The target is a PASTA domain-containing protein from Mycolicibacterium.

Target sequence: MKKLLVAAMTVGMAVASSSTAAAEPSWTMPNLVGMDLQGAQDAIQSLTRGAVWFSGSTDLTGKGRAQIIDRNWQVCTSTPAAGATITTSTAVRFGVVRDTEKCP

Starting nanobody, numbered sequentially: QVQLVESGGGLVQAGGSLRLSCAASGRTDLIEKMGWFRQAPGKEREFVAAILWYSGTTYYADSVKGRFTISRDNAKNTVYLQMNSLKPEDTAVYYCAAARKDYYGGESIPKPYWGQGTQVTVSS

Folding the sequences together gives this model.
């Protein structure tokens, strides 16, 4: 079951807290497998309201092809996987193949 | 390989306005978004605003929403931050940032590019 419930600890008790004691924003990684890469990238930006600066991608076929036009690629995997917690420091990455290819 | 140059910072009274500019040069193809971060003394750099390159969709930190507006000029590869109703809490060095796809063996590696920063000081 996918849940978008991420406990952002608002620090009401952070008397001893420094500037780092404020709860870091966090989100639950959605299931983006099967989307085109552009849609998956957009979903991360919409979810995090731009706070996750960049999400990467890699060609799962080992052919070393650049994902120049994201719409032409489909998402087969994500790191972290759906359901994991992501923060502004999380390296979000998608494993992809061309939209005409089969996920391995 | 992307150079970002900020301008427009300065000293302003509380309630005032400033407009920051950031010009991108070099390898400006494959930029996916640009934006602004800020860092006050003794604090970590924090997100302020971003604009997605293709859609023009904008995002703002809650602390600046309604007061700041990010925009871009596509022909000049330039982004702007219009800062209105400035407060002393907005005092910081403001950094322009870009997210560009850099490809490395079929992987796009997330590589943020940063400008040198421009000081904004809001006096009461």
């Amino acid at each position: 079951m996918k849940k978008l419930l991420v406990a952002a600890m608002t620090v009401g008790m952070a008397v001893a807290s420094s500037s780092t004691a404020a709860a870091e924003p966090s989100w639950t990684m959605p299931n983006l497998v099967g989307m085109d890469l552009q849609g998956a990238q957009d979903a991360i930006q919409s979810l995090t309201r731009g706070a996750v600066w960049f999400s990467g991608s890699t060609d799962l076929t080992g052919k070393g092809r650049a994902q120049i036009i994201d719409r032409n690629w489909q998402v087969c995997t994500s790191t972290p996987a759906a359901g994991a917690t992501i923060t502004t420091s999380t390296a979000v990455r998608f494993g992809v193949v061309r939209d005409t290819e089969k996920c391995p | 390989q992307v150079q970002l140059v900020e301008s427009g910072g300065g000293l302003v009274q509380a309630g005032g306005s400033l407009r920051l500019s950031c010009a991108a040069s070099g390898r400006t193809d494959l930029i996916e978004k640009m934006g602004w971060f800020r860092q006050a003394p003794g604090k970590e750099r924090e997100f302020v605003a971003a604009i997605l390159w293709y859609s023009g969709t904008t995002y703002y930190a809650d602390s600046v929403k309604g007061r700041f507006t990010i925009s871009r000029d596509n022909a000049k590869n330039t982004v702007y931050l219009q800062m209105n109703s400035l407060k002393p809490e907005d005092t910081a060095v403001y950094y322009c940032a870009a997210a560009r796809k850099d490809y490395y063996g079929g992987e796009s590696i997330p590589k943020p590019y940063w400008g040198q920063g421009t000081q904004v000081t809001v006096s009461s």

All structures and binding effects here are computed predictions, not experimental measurements.

## Step 1: Position 103

The binder's Y103, in CDR3, lies against target loop residues A66, Q67 and I68 and hydrogen-bonds to Q67's backbone. What's the verdict on Y to F at position 103?

Prediction: favourable; binding improves, and this design becomes the parent. F103 keeps the packing without the hydrogen bond, so the ring probably matters more than the hydroxyl.

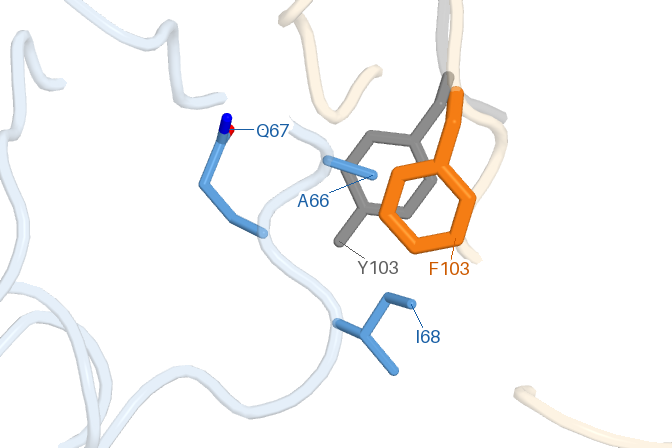
Y to F at position 103 (old side chain gray, new orange), with target A66, Q67 and I68 in blue. In every panel, a dashed line is a polar contact in that particular model; the discussion ignores those that don't recur across predictions.

## Step 2: Position 33

In CDR1, K33 touches target W53 and hydrogen-bonds to Q45 and the backbone of G50, V52 and W53. Where does K to F at position 33 land relative to the parent?

Prediction: far below it. No reliable pose emerges, plausibly because a phenyl ring cannot supply those hydrogen bonds.

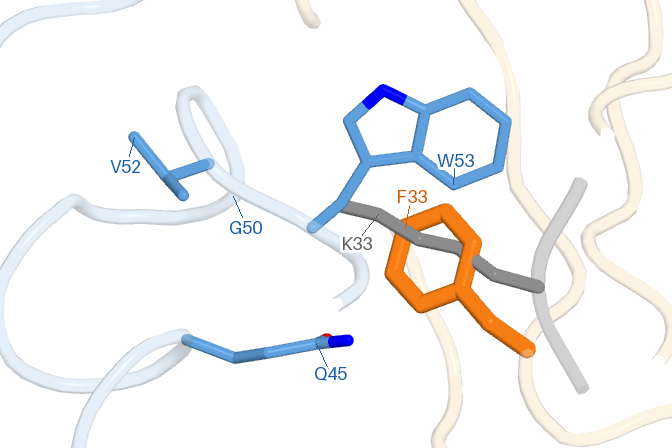
K to F at position 33, with target Q45, G50, V52 and W53.

## Step 3: Positions 59 and 106

Y59, in CDR2, covers target Q45, S46, R49 and G50, while CDR3's G106 makes backbone hydrogen bonds to target D59 and Q67. What should we expect from Y to R at position 59 with G to T at position 106?

Prediction: greatly diminished binding, with no dependable pose. Arginine might repel target R49, but neither change is isolated.

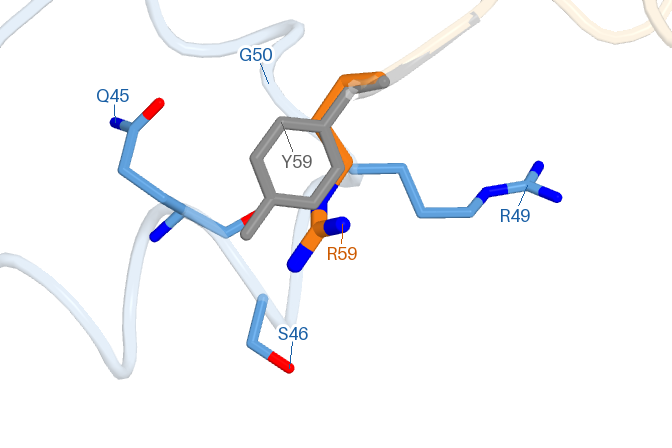
Y to R at position 59, overlaid on the parent's pose, with target Q45, S46, R49 and G50.

## Step 4: Position 110

P110, in CDR3, rests on target F54 and S55. If we can afford only improvements, does P to F at position 110 qualify?

Prediction: it qualifies; binding rises greatly, giving a new parent. F110 forms a backbone hydrogen bond with target strand residue S55, and the binder's K111 and P112 settle against F54. Proline lacks a backbone NH, so replacing it may matter more than adding a ring.

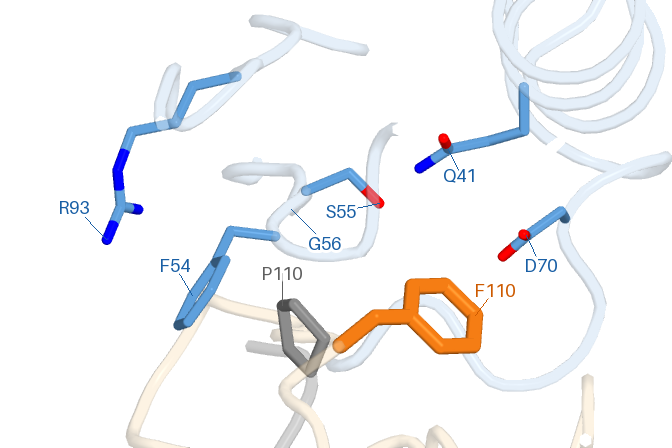
P to F at position 110, with target Q41, F54, S55 and G56.

## Step 5: Position 107

E107, in CDR3, leans on target strand residue T58. What is the net effect of E to D at position 107?

Prediction: essentially none, so the parent stays. D107 hydrogen-bonds to T58 and forms a salt bridge with target R93, but these contacts bring no evident advantage.

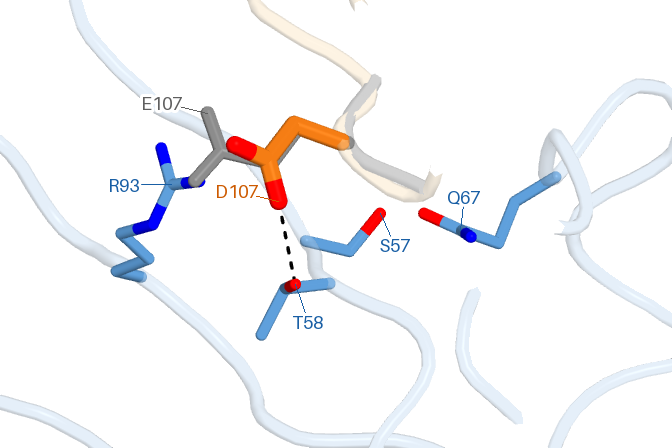
E to D at position 107, with target T58 and R93.

## Step 6: Position 101

CDR3's K101 forms a salt bridge with target D70 and hydrogen-bonds to the backbone of Q67 and I68. True or false: K to H at position 101 weakens binding?

Prediction: true, severely. H101 holds no lasting target contact, probably being too short and too rarely charged to replace lysine.

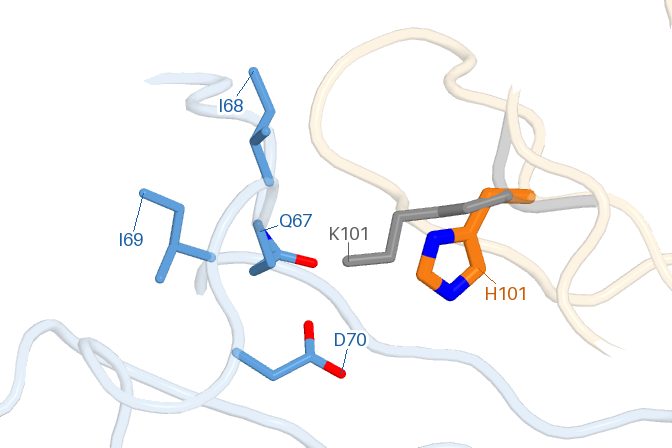
K to H at position 101, with target Q67, I68 and D70.

## Step 7: Position 59

The parent's Y59 lies across target S46, R49 and G50, where a helix ends. How do we judge Y to F at position 59?

Prediction: neutral, and the parent stays. F59 covers the same residues plus Q45, suggesting that the hydroxyl is dispensable.

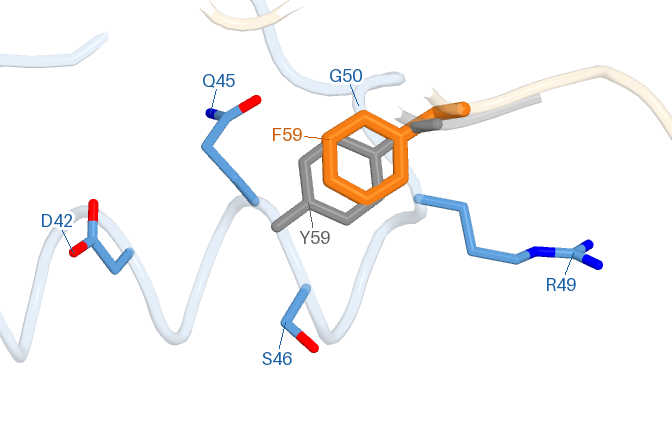
Y to F at position 59, with target Q45, S46, R49 and G50.

## Step 8: Positions 99 and 107

In CDR3, A99 touches target W53, and E107 touches T58. Where does A to P at position 99 with E to D at position 107 land?

Prediction: far below the parent, without a credible pose. D107 alone is neutral, so proline is the likely cause, perhaps by distorting the backbone beside W53.

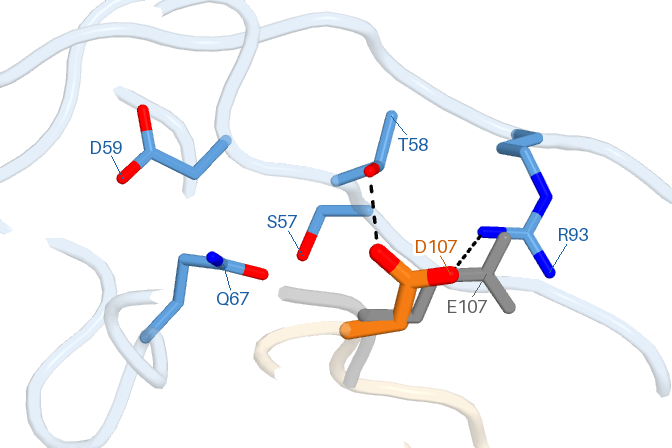
E to D at position 107, with target S57, T58 and R93.

## Step 9: Positions 106 and 112

G106 bonds through its backbone to target D59 and Q67, and CDR3's P112 sits against target W53 and F54. Briefly, what will G to T at position 106 with P to F at position 112 do?

Prediction: sharply reduce binding, leaving the pose uncertain. Both designs containing T106 fare badly, which casts suspicion on branched threonine, but each carries another change.

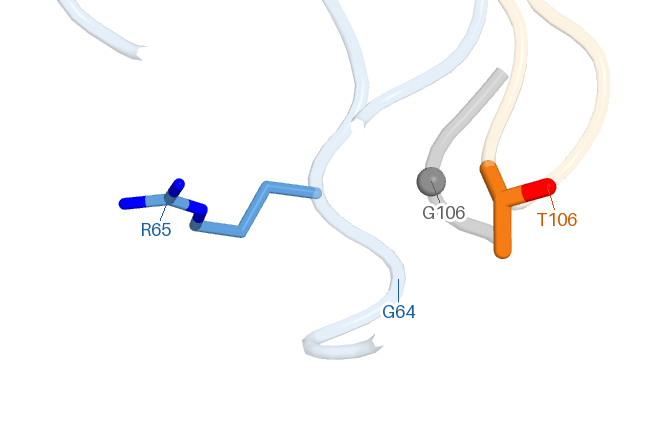
G to T at position 106, with target G64 and R65.

## Step 10: Position 101

K101 links target D70 with the backbone of Q67 and I68. Does K to L at position 101 make the cut as an improvement?

Prediction: it doesn't; binding drops steeply. Like histidine, leucine keeps no stable contact, suggesting that this site needs reach and positive charge.

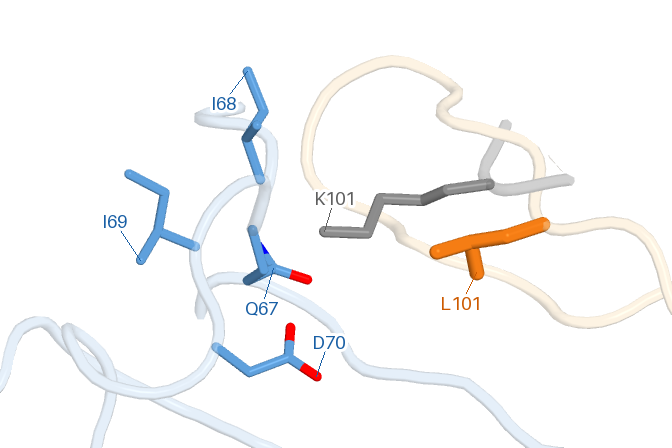
K to L at position 101, with target Q67, I68 and D70.

## Step 11: Position 108

CDR3's S108 pairs with the backbone of target S57 and hydrogen-bonds to Q67's backbone and side chain. What is the net result of S to R at position 108?

Prediction: a net loss in binding. R108 keeps the S57 pairing and touches G56 but gives up Q67, and the binder's F110 loses its bond to S55. Arginine is probably too bulky here.

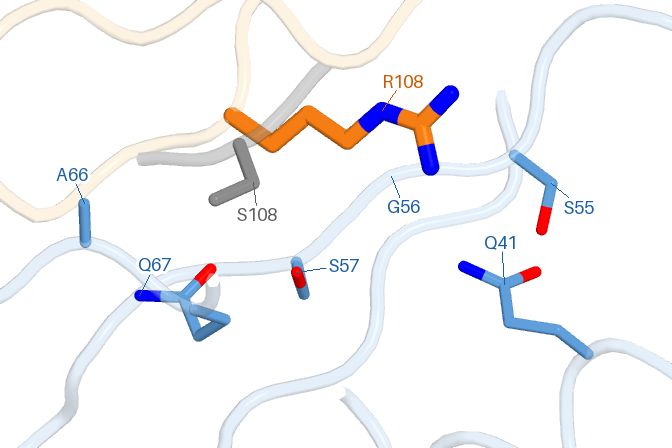
S to R at position 108, with target S55, G56, S57 and Q67.

## Step 12: Positions 106 and 110

G106 makes backbone bonds to target D59 and Q67, as F110 does to S55. True or false: G to R at position 106 with F to Y at position 110 weakens binding?

Prediction: false; binding barely shifts, and the parent stays. R106 loses glycine's bonds and only grazes the target. Y110 keeps the S55 bond, touches Q41 and hydrogen-bonds to D70, so gains and losses may cancel.

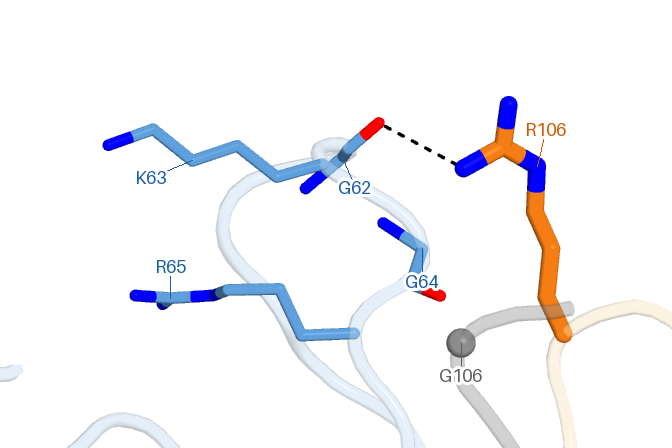
G to R at position 106, with target G62, K63, G64 and R65.

## Step 13: Positions 52 and 103

L52, in CDR2, just brushes target Q45, while F103 rests on A66 and I68. What's the verdict on L to T at position 52 with F to S at position 103?

Prediction: unfavourable, with weaker binding. T52 makes no persistent contact, and S103 only skims A66. Losing the ring's nonpolar packing seems the likelier cause, though the changes are not separated.

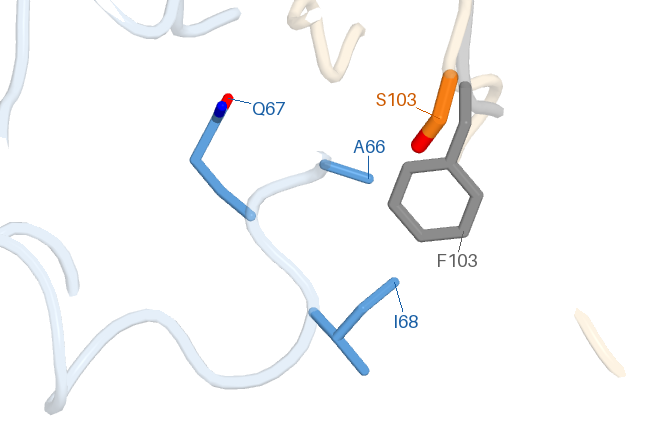
F to S at position 103, with target A66, Q67 and I68.

## Step 14: Position 33

K33 lies along target W53 and hydrogen-bonds to Q45 and the backbone of G50 and V52. Where does K to M at position 33 stand against the parent?

Prediction: far below it. M33 still touches W53 but loses the hydrogen bonds. As with phenylalanine, the missing amino group is the likely reason.

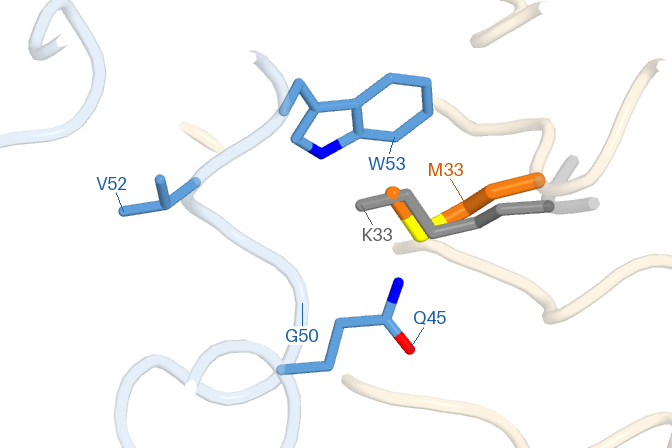
K to M at position 33, with target Q45, G50, V52 and W53.

## Step 15: Positions 108 and 112

S108 hydrogen-bonds to target S57 and Q67, and P112 contacts W53 and F54. What is the expected effect of S to D at position 108 with P to A at position 112?

Prediction: much weaker binding, with no trustworthy pose. Aspartate may disrupt serine's bonds and alanine may loosen the loop; either could be responsible.

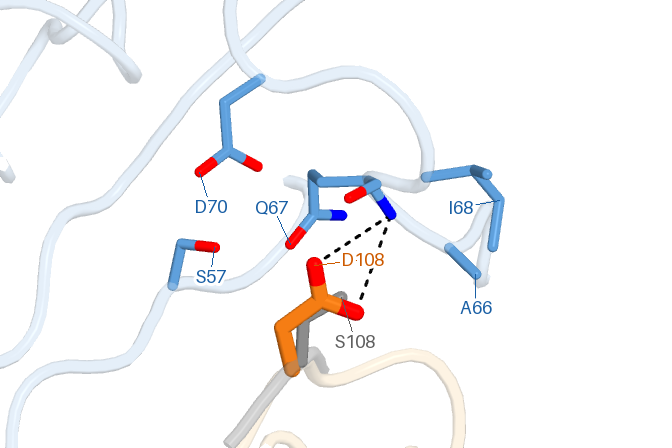
S to D at position 108, with target S57, Q67 and D70.

## Step 16: Position 59

Y59 spans target S46, R49 and G50. On a budget for improvements only, does Y to T at position 59 qualify?

Prediction: it doesn't; binding falls sharply. T59 reaches only R49, and the binder's D62 loses its salt bridge to that residue. Since phenylalanine is tolerated, this surface appears to need a broad ring.

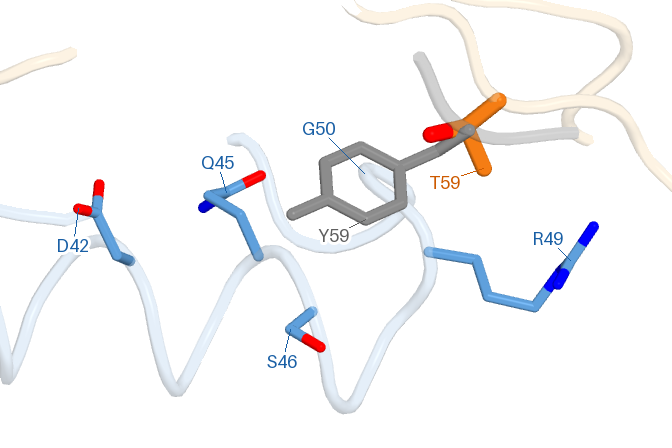
Y to T at position 59, with target Q45, S46, R49 and G50.

## Step 17: Positions 32 and 107

E32, in CDR1, has no regular target contact, and E107 touches target T58. What is the net effect of E to Y at position 32 with E to D at position 107?

Prediction: a net gain in binding, and both changes are kept. Y32 reaches the target helix, packing against Q45 and hydrogen-bonding to D42 and Q41's backbone. D107 bonds to T58 but is neutral alone, so tyrosine probably supplies the gain.

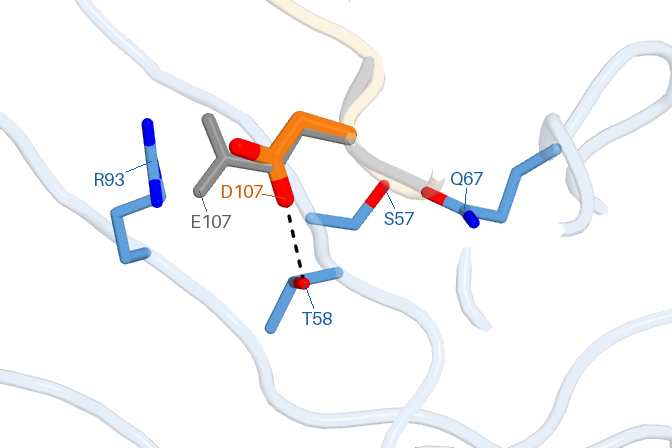
E to D at position 107, with target S57, T58, Q67 and R93.

## What the target wants

The best design carries Y32, F103, D107 and F110. It has a confidently modelled interface and is predicted to bind far better than the start.

Final sequence: QVQLVESGGGLVQAGGSLRLSCAASGRTDLIYKMGWFRQAPGKEREFVAAILWYSGTTYYADSVKGRFTISRDNAKNTVYLQMNSLKPEDTAVYYCAAARKDFYGGDSIFKPYWGQGTQVTVSS

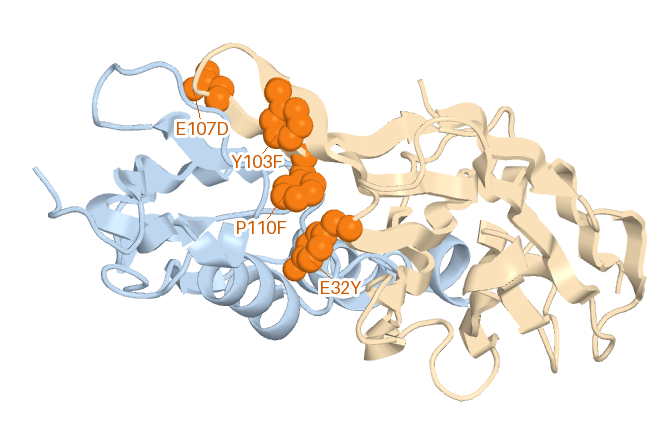
The final complex, with the target pale blue, the binder pale orange and changed side chains as orange spheres.

The predictions favor lysine at binder positions 33 and 101, each donating hydrogen bonds to the target backbone, with K101 also meeting D70. They favor aromatic rings at 59 beside target R49, at 103 against A66 and I68, and at 32, where tyrosine also bonds to the helix.

Along the target strand, they favor small, polar serine at binder position 108 and a residue at 110 whose backbone can bond to S55, such as phenylalanine. Either acid suits 107.

They argue against replacing either lysine, shrinking the ring at 59, putting arginine at 108 or restoring proline at 110. Proline at 99, threonine at 106, serine at 103 and replacements for P112 also look risky, though these appear only alongside other changes.